The target is a DUF4398 domain-containing protein from Prevotellaceae, with the sequence: MKRKSKYLLSVILSFMSCVAVYSQPDKAQQYLREAEAYNKQAEGYEREAQQLTEKANGYTRQAESYAKKNDYSQSRTYTNWANEALQKAQLRLAWAKEAREKAQMRMRWAEDAMKRK

The starting design is a 70-residue minibinder, with the sequence: DDDDSESDRTKALELLAEARELVQLLTKSSGVSDADSAKYQIMFIEIQRGVLKGDVEEAERLVEALKSLA

Modelled complex:
């Protein structure tokens, strides 16, 4: 997970007592806004992963071209770059997954806030 | 369900681990040519791409192709 949202340690202690007292629809709306923000963050990571995957596609084509020419040293150079790009893409998708899990959590908090009695 | 995405993640990790072991085995084989080594490395990259795209069936087919070479 990328840095937890905001490092609100000392500010959180002050506002957590306020949040604990509130059980209003306003709170539910705040959680829904937070969910939307996390989903947008995930979309950004997914776009980055797609760009990295396309870069790896280009490197793979080069590796294939060099292998056809029996230039296995250059072919290996390009497969190494493709592997590196794919590892970075995988990391971006993991960050996107974490962001979407946080969005899901905020949705559940919003539901709970709406159901308060 | 919550477990669908975790099940796919487990399958993807297993496919990648299996592919990595197969490529190491094939590349370390006595008498492997540079051409074959390049082929195995490119196949490994294609498996990674399939897993990242969520095309688990394509990745499984490619892993089976590696197995037939081993």
């Amino acid at each position: 997970m990328k840095r937890k949202s905001k490092y609100l340690l000392s500010v959180i202690l002050s506002f957590m007592s306020c949040v604990a007292v509130y059980s209003q629809p306003d709170k539910a709306q705040q959680y829904l806004r937070e969910a939307e923000a996390y989903n947008k963050q995930a979309e950004g990571y997914e776009r980055e992963a797609q760009q990295l995957t396309e870069k790896a596609n280009g490197y793979t084509r080069q590796a294939e071209s060099y292998a056809k020419k029996n230039d296995y040293s250059q072919s290996r150079t390009y497969t190494n770059w493709a592997n590196e790009a794919l590892q970075k893409a995988q990391l971006r998708l993991a960050w996107a997954k974490e962001a979407r899990e946080k969005a899901q959590m905020r949705m559940r908090w919003a539901e709970d806030a709406m159901k308060r009695k | 369900d919550d477990d669908d995405s975790e099940s796919d993640r487990t399958k993807a990790l297993e496919l990648l681990a299996e592919a990595r072991e197969l490529v190491q085995l094939l590349t370390k084989s006595s008498g492997v040519s540079d051409a074959d080594s390049a082929k195995y490395q490119i196949m490994f990259i294609e498996i990674q791409r399939g897993v990242l795209k969520g095309d688990v069936e394509e990745a499984e087919r490619l892993v089976e192709a590696l197995k037939s070479l081993a």

The site is a helical surface of the target, which the binder meets with its second helix. At one end, binder residues D34, A35 and A38 gather around target Y72. In the middle, binder Q41 lies against target T79, I42 against E64, and I45 against T79 and A82, while binder E46 sits near the like charge of target E64. At the other end, binder Q48, R49 and L52 all meet target L86, with R49 also hydrogen-bonding to target N57 and L52 reaching target Q90.

All structures, and all verdicts on whether binding rises, falls or stays level, are computed rather than measured. Each candidate makes one replacement in the running best, which at first is the starting design.

Variant L52Y is predicted to be affinity-lowering. The leucine rests against target L86 and Q90, whereas the tyrosine form cannot be placed on the target with confidence. A large, rigid ring may fit this spot poorly, though there are no reliable new contacts to confirm it. The replacement is dropped.

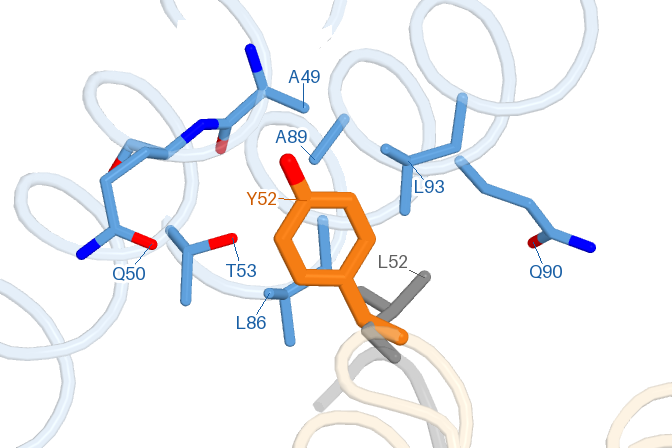
L52Y laid onto the earlier pose near target T53, L86, Q90 and L93, with the old side chain gray, the new one orange and target residues blue. Each close-up shows one of several predicted models, with close polar atoms joined by dashes; the text follows the consensus of the predictions, so the two can differ.

Predicted binding with L52I improves, and this candidate becomes the running best. Isoleucine meets the same target residues as leucine, L86 and Q90, while binder R49 loses its contact with L86. The contacts do not explain the gain; a side chain that branches closer to the backbone may simply fit better.

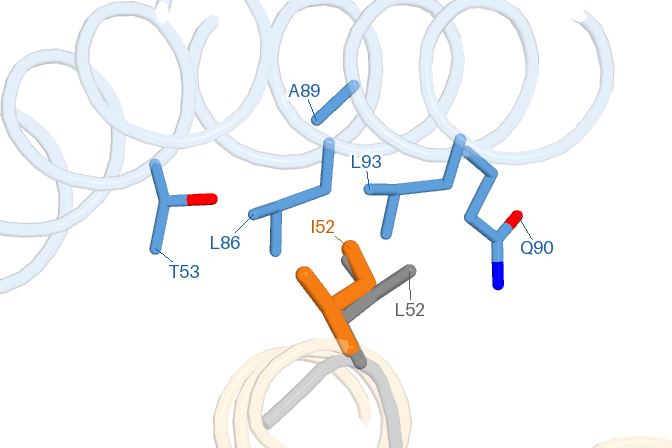
L52I beside target T53, L86, A89, Q90 and L93.

Against the target, the R49L form is expected to perform far better than the running best, and it is carried forward. Arginine's hydrogen bond to target N57 gives way to leucine packing against both N57 and L86. Binder A38 loses contact with target Y72, and binder I52 with L86. The inference is that a compact nonpolar group covering this patch is worth more than a hydrogen bond from a flexible, charged chain.

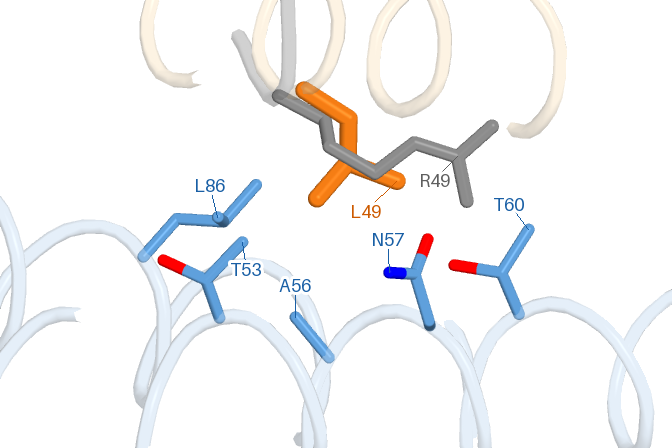
R49L among target T53, A56, N57, T60 and L86.

The prediction marks variant D34W as strongly affinity-lowering. Aspartate lies against target Y72, and with tryptophan no dependable binding arrangement emerges. Aromatic rings can stack on tyrosine, but here the added bulk or the lost negative charge seems to outweigh any such benefit. D34 stays.

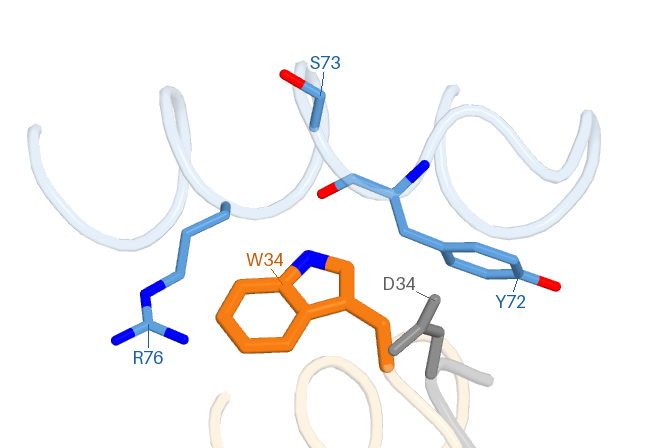
D34W laid onto the earlier pose, near target Y72, S73 and R76.

Modelled binding with I45F worsens sharply, and the candidate is set aside. In the running best, isoleucine sits among target T60, T79 and A82, at the centre of the site. The phenylalanine form has no well-defined position on the target. Since both residues are hydrophobic, the ring's size and flat shape are the likely difficulty.

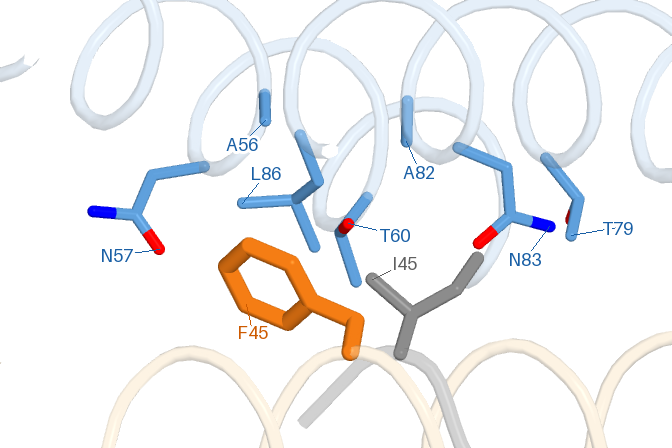
I45F with target T60, T79, A82, N83 and L86 around it.

The L49E form is predicted to perform far worse than the running best, which keeps its leucine. That residue covers target N57 and L86, and with glutamate the placement of the binder becomes uncertain. A carboxylate is costly to strip of water, and the hydrocarbon side chain of L86 would offer little in return.

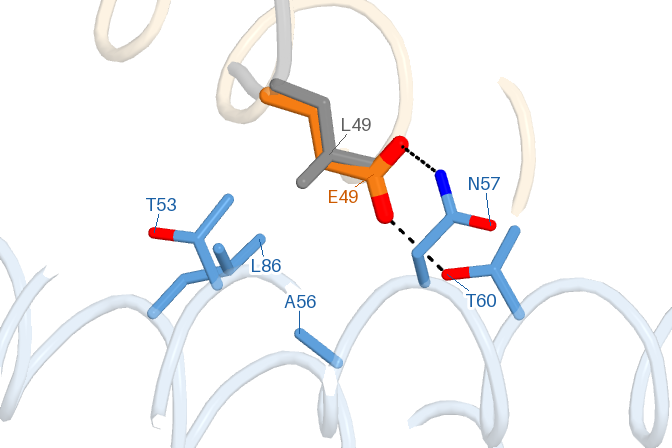
L49E near target T53, A56, N57, T60 and L86.

Variant D34E is computed to be affinity-preserving. Glutamate rests on target Y72 as aspartate does, keeping the negative charge on a chain one methylene longer. The position apparently tolerates the extra length without profiting from it, so the running best is unchanged.

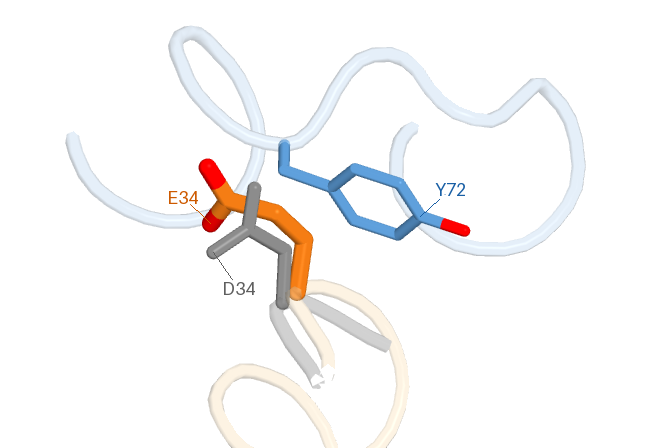
D34E next to target Y72.

Binding with K53D is expected to hold. The binder's lysine only grazes target N57, and the aspartate only grazes target T53. When a full charge reversal makes so little difference, the side chain probably lies at the rim of the interface, mostly in water. K53 is retained.

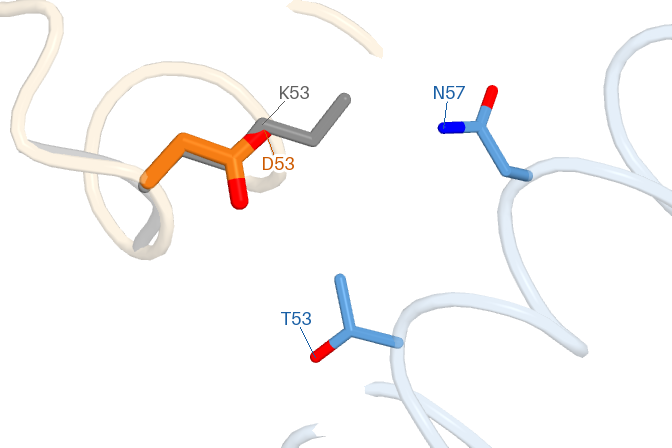
K53D with target T53 and N57.

In the model, the Q48A form performs far worse than the running best and is discarded. Glutamine hydrogen-bonds to target N83 and lies along L86. Alanine cannot make that bond and scarcely reaches L86, and binder I45 also loses its contact with target T79. Glutamine seems to supply both polar recognition and packing, though this replacement cannot separate the two.

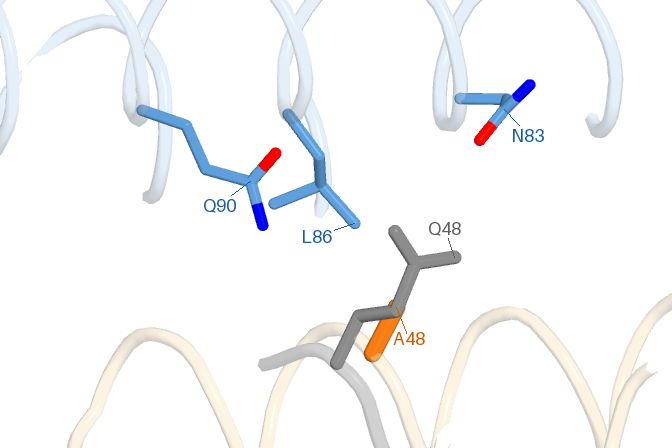
Q48A opposite target N83, L86 and Q90.

Variant I45L is predicted to be affinity-enhancing and becomes the running best. Leucine keeps isoleucine's contacts with target T60, T79 and A82 and extends to N83. Farther along the helix, binder L49 gains target T60 and binder I52 gains target T53. Because the two side chains are isomers, the gain plausibly comes from shape, with leucine letting the helix settle more closely while avoiding the bulk of phenylalanine.

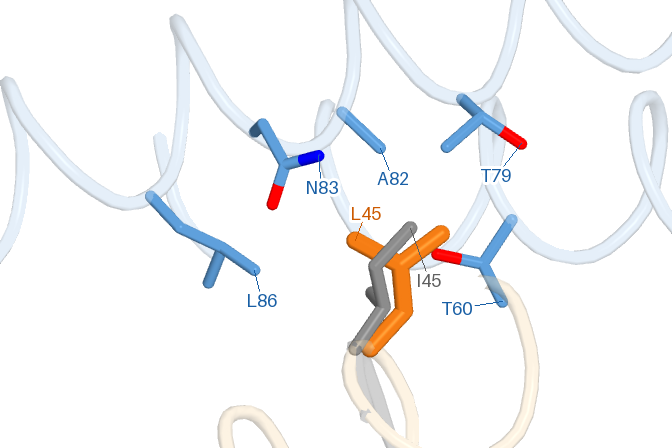
I45L among target T60, T79, A82, N83 and L86.

Computed binding with R9E holds. On the binder's first helix, arginine sits near the like charge of target K97, and glutamate turns that pairing into a salt bridge. The lack of benefit may reflect screening by water, which weakens exposed charge interactions. The replacement is not carried forward.

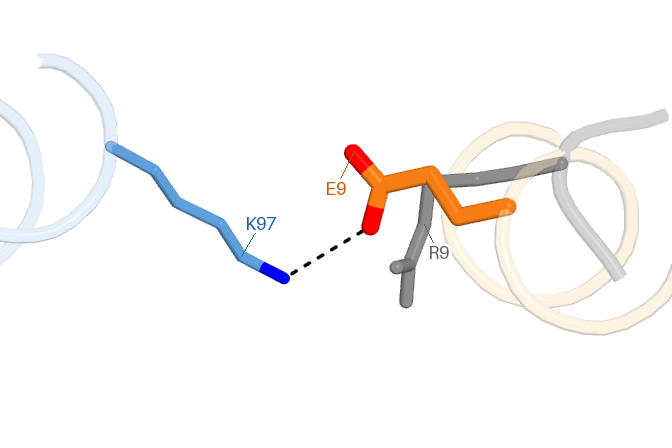
R9E near target K97.

Against the target, the A35V form is expected to perform worse than the running best, so alanine stays. Both side chains lie against target Y72, and the contacts alone do not account for the loss. Valine may crowd the ring, or its branching next to the backbone may suit the helix less well.

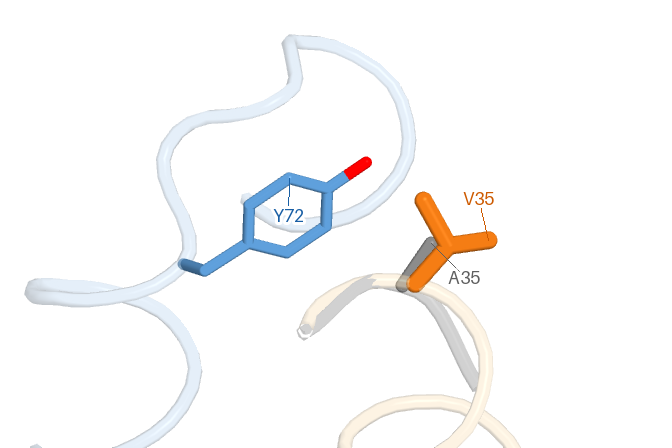
A35V beside target Y72.

The prediction classes variant L13Q as affinity-preserving. Neither leucine nor glutamine at this position on the first helix makes lasting contact with the target, which is consistent with the change in polarity having little effect. The running best keeps L13.

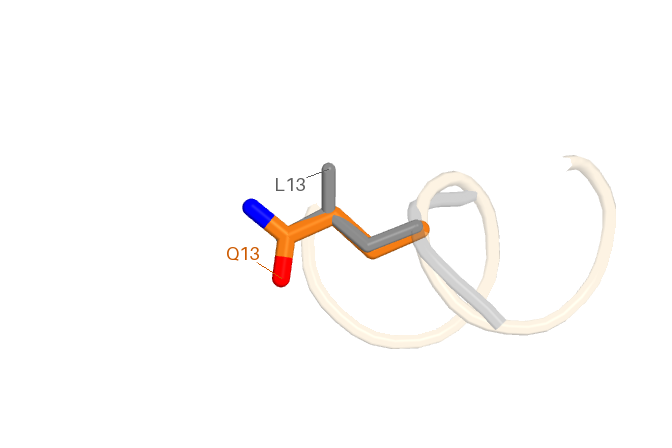
L13Q on the binder, with no target residue close enough to be drawn.

Predicted binding with E46H holds. In the running best, the binder's glutamate forms a salt bridge with target R61 but also lies near the negative charge of target E64. Histidine instead rests against target T60 and hydrogen-bonds to E64. Losing the salt bridge appears to offset the new contacts and the relief of repulsion, and the glutamate is kept.

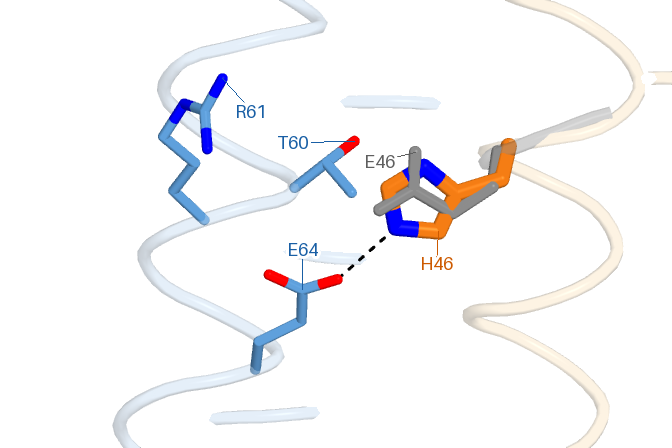
E46H facing target T60, R61 and E64.

The D34R form is modelled as performing worse than the running best and is not adopted. Aspartate's contact with target Y72 disappears, and arginine merely brushes the target's own E46, outside the original site. This suggests that the binder has shifted. Taken with the glutamate and tryptophan results, it points to a preference for a modestly sized acidic residue, although size and charge are not separated.

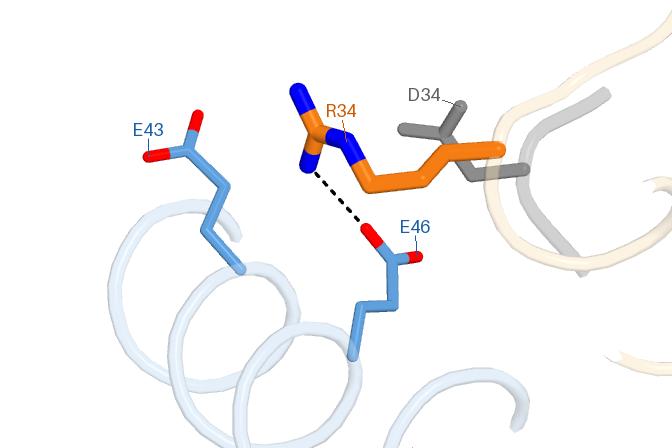
D34R with the old binder laid onto the new pose, near target E43 and E46.

Variant I42K is computed to be strongly affinity-lowering. Isoleucine fits against target A63 and E64, while the lysine form yields no trustworthy arrangement of the complex. Lysine could in principle pair with E64, but the position seems to depend on nonpolar packing, which the carbon stem of a glutamate can also support. I42 remains.

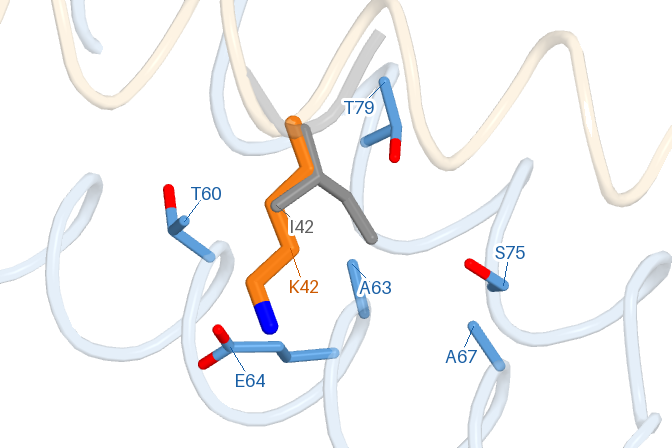
I42K laid onto the earlier pose, among target T60, A63, E64, A67, S75 and T79.

Modelled binding with R9Q holds. Glutamine removes the positive charge near target K97 and makes no persistent contact of its own. Positive, negative and neutral residues have now fared alike here, so this pairing probably contributes little. R9 is left in place.

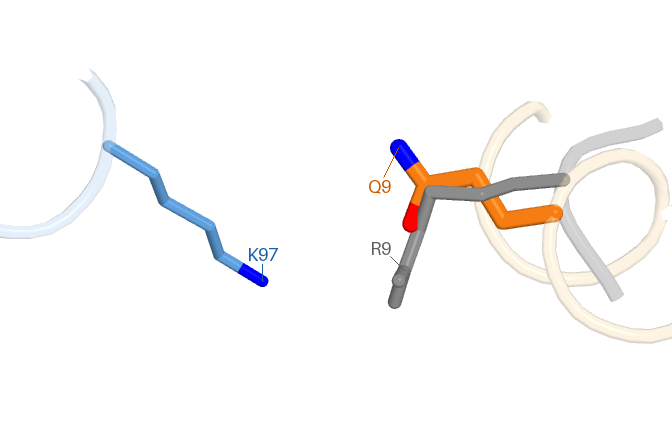
R9Q with target K97.

Against the target, the L49S form is predicted to perform far worse than the running best, and leucine is retained. Leucine spans target N57, T60 and L86, whereas serine offers only a hydrogen bond to N57. The bond between binder Q48 and target N83 is lost as well. As with arginine, bonding to N57 appears to be a poor substitute for nonpolar coverage.

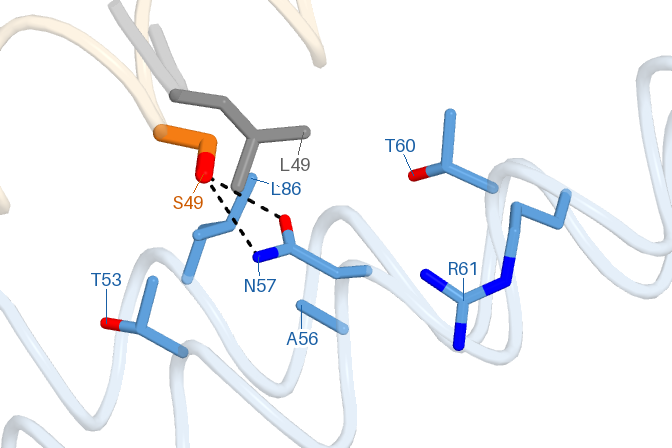
L49S near target T53, A56, N57, T60, R61 and L86.

Variant A35G is expected to be affinity-preserving. Alanine's methyl group rests on target Y72, and glycine is left with only a glancing contact. Set beside the valine result, this suggests that staying small matters more here than the packing of the methyl group. The running best keeps its alanine.

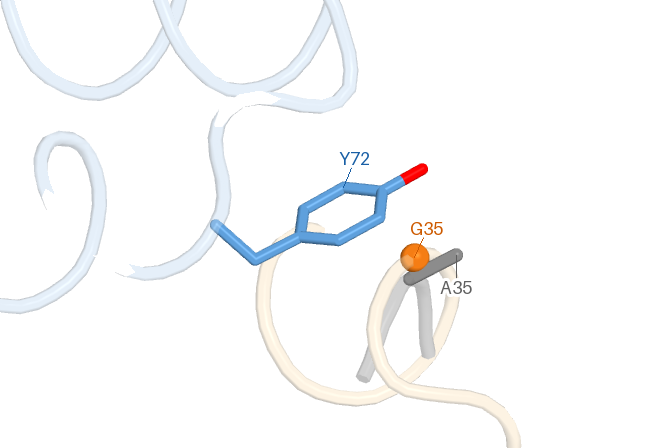
A35G next to target Y72.

The best design overall carries I45L, R49L and L52I. It is predicted to bind far better than the starting design, and its interface is modelled with confidence. Its sequence is: DDDDSESDRTKALELLAEARELVQLLTKSSGVSDADSAKYQIMFLEIQLGVIKGDVEEAERLVEALKSLA

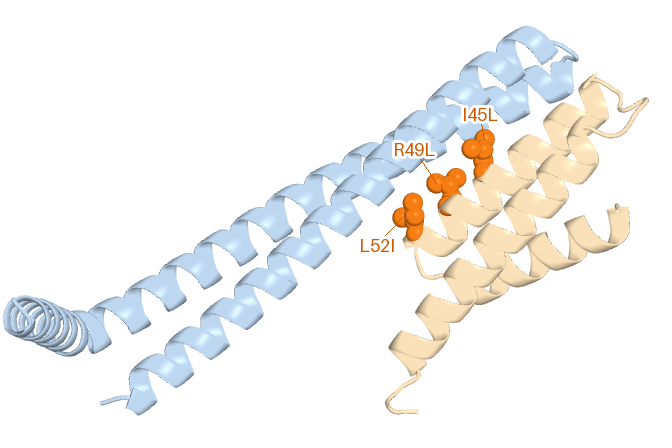
The whole final complex, with the target pale blue, the binder pale orange and the side chains that differ from the start as orange spheres.

For this target, the predictions favor a helix that presents a stripe of medium-sized aliphatic side chains. Binder position 42 takes isoleucine against target A63 and E64, and position 45 takes leucine against T60, T79, A82 and N83. Position 49, the source of the largest gain, takes leucine across target N57, T60 and L86, and position 52 takes isoleucine beside target T53. Alongside this stripe, glutamine is favored at binder position 48, where it hydrogen-bonds to target N83 and lies on L86. Around target Y72, the preference is for aspartate or glutamate at binder position 34 and alanine or glycine at 35.

The predictions disfavor the aromatic residues tried at binder positions 34, 45 and 52, charged or polar substitutes at 42 and 49, arginine at 34, valine at 35, and trimming Q48 to alanine. Positions 9, 13, 46 and 53 tolerate the replacements tried but gain nothing from them, even when a new salt bridge forms. The predicted gains all come from fitting nonpolar side chains to the shape of the target's helical surface.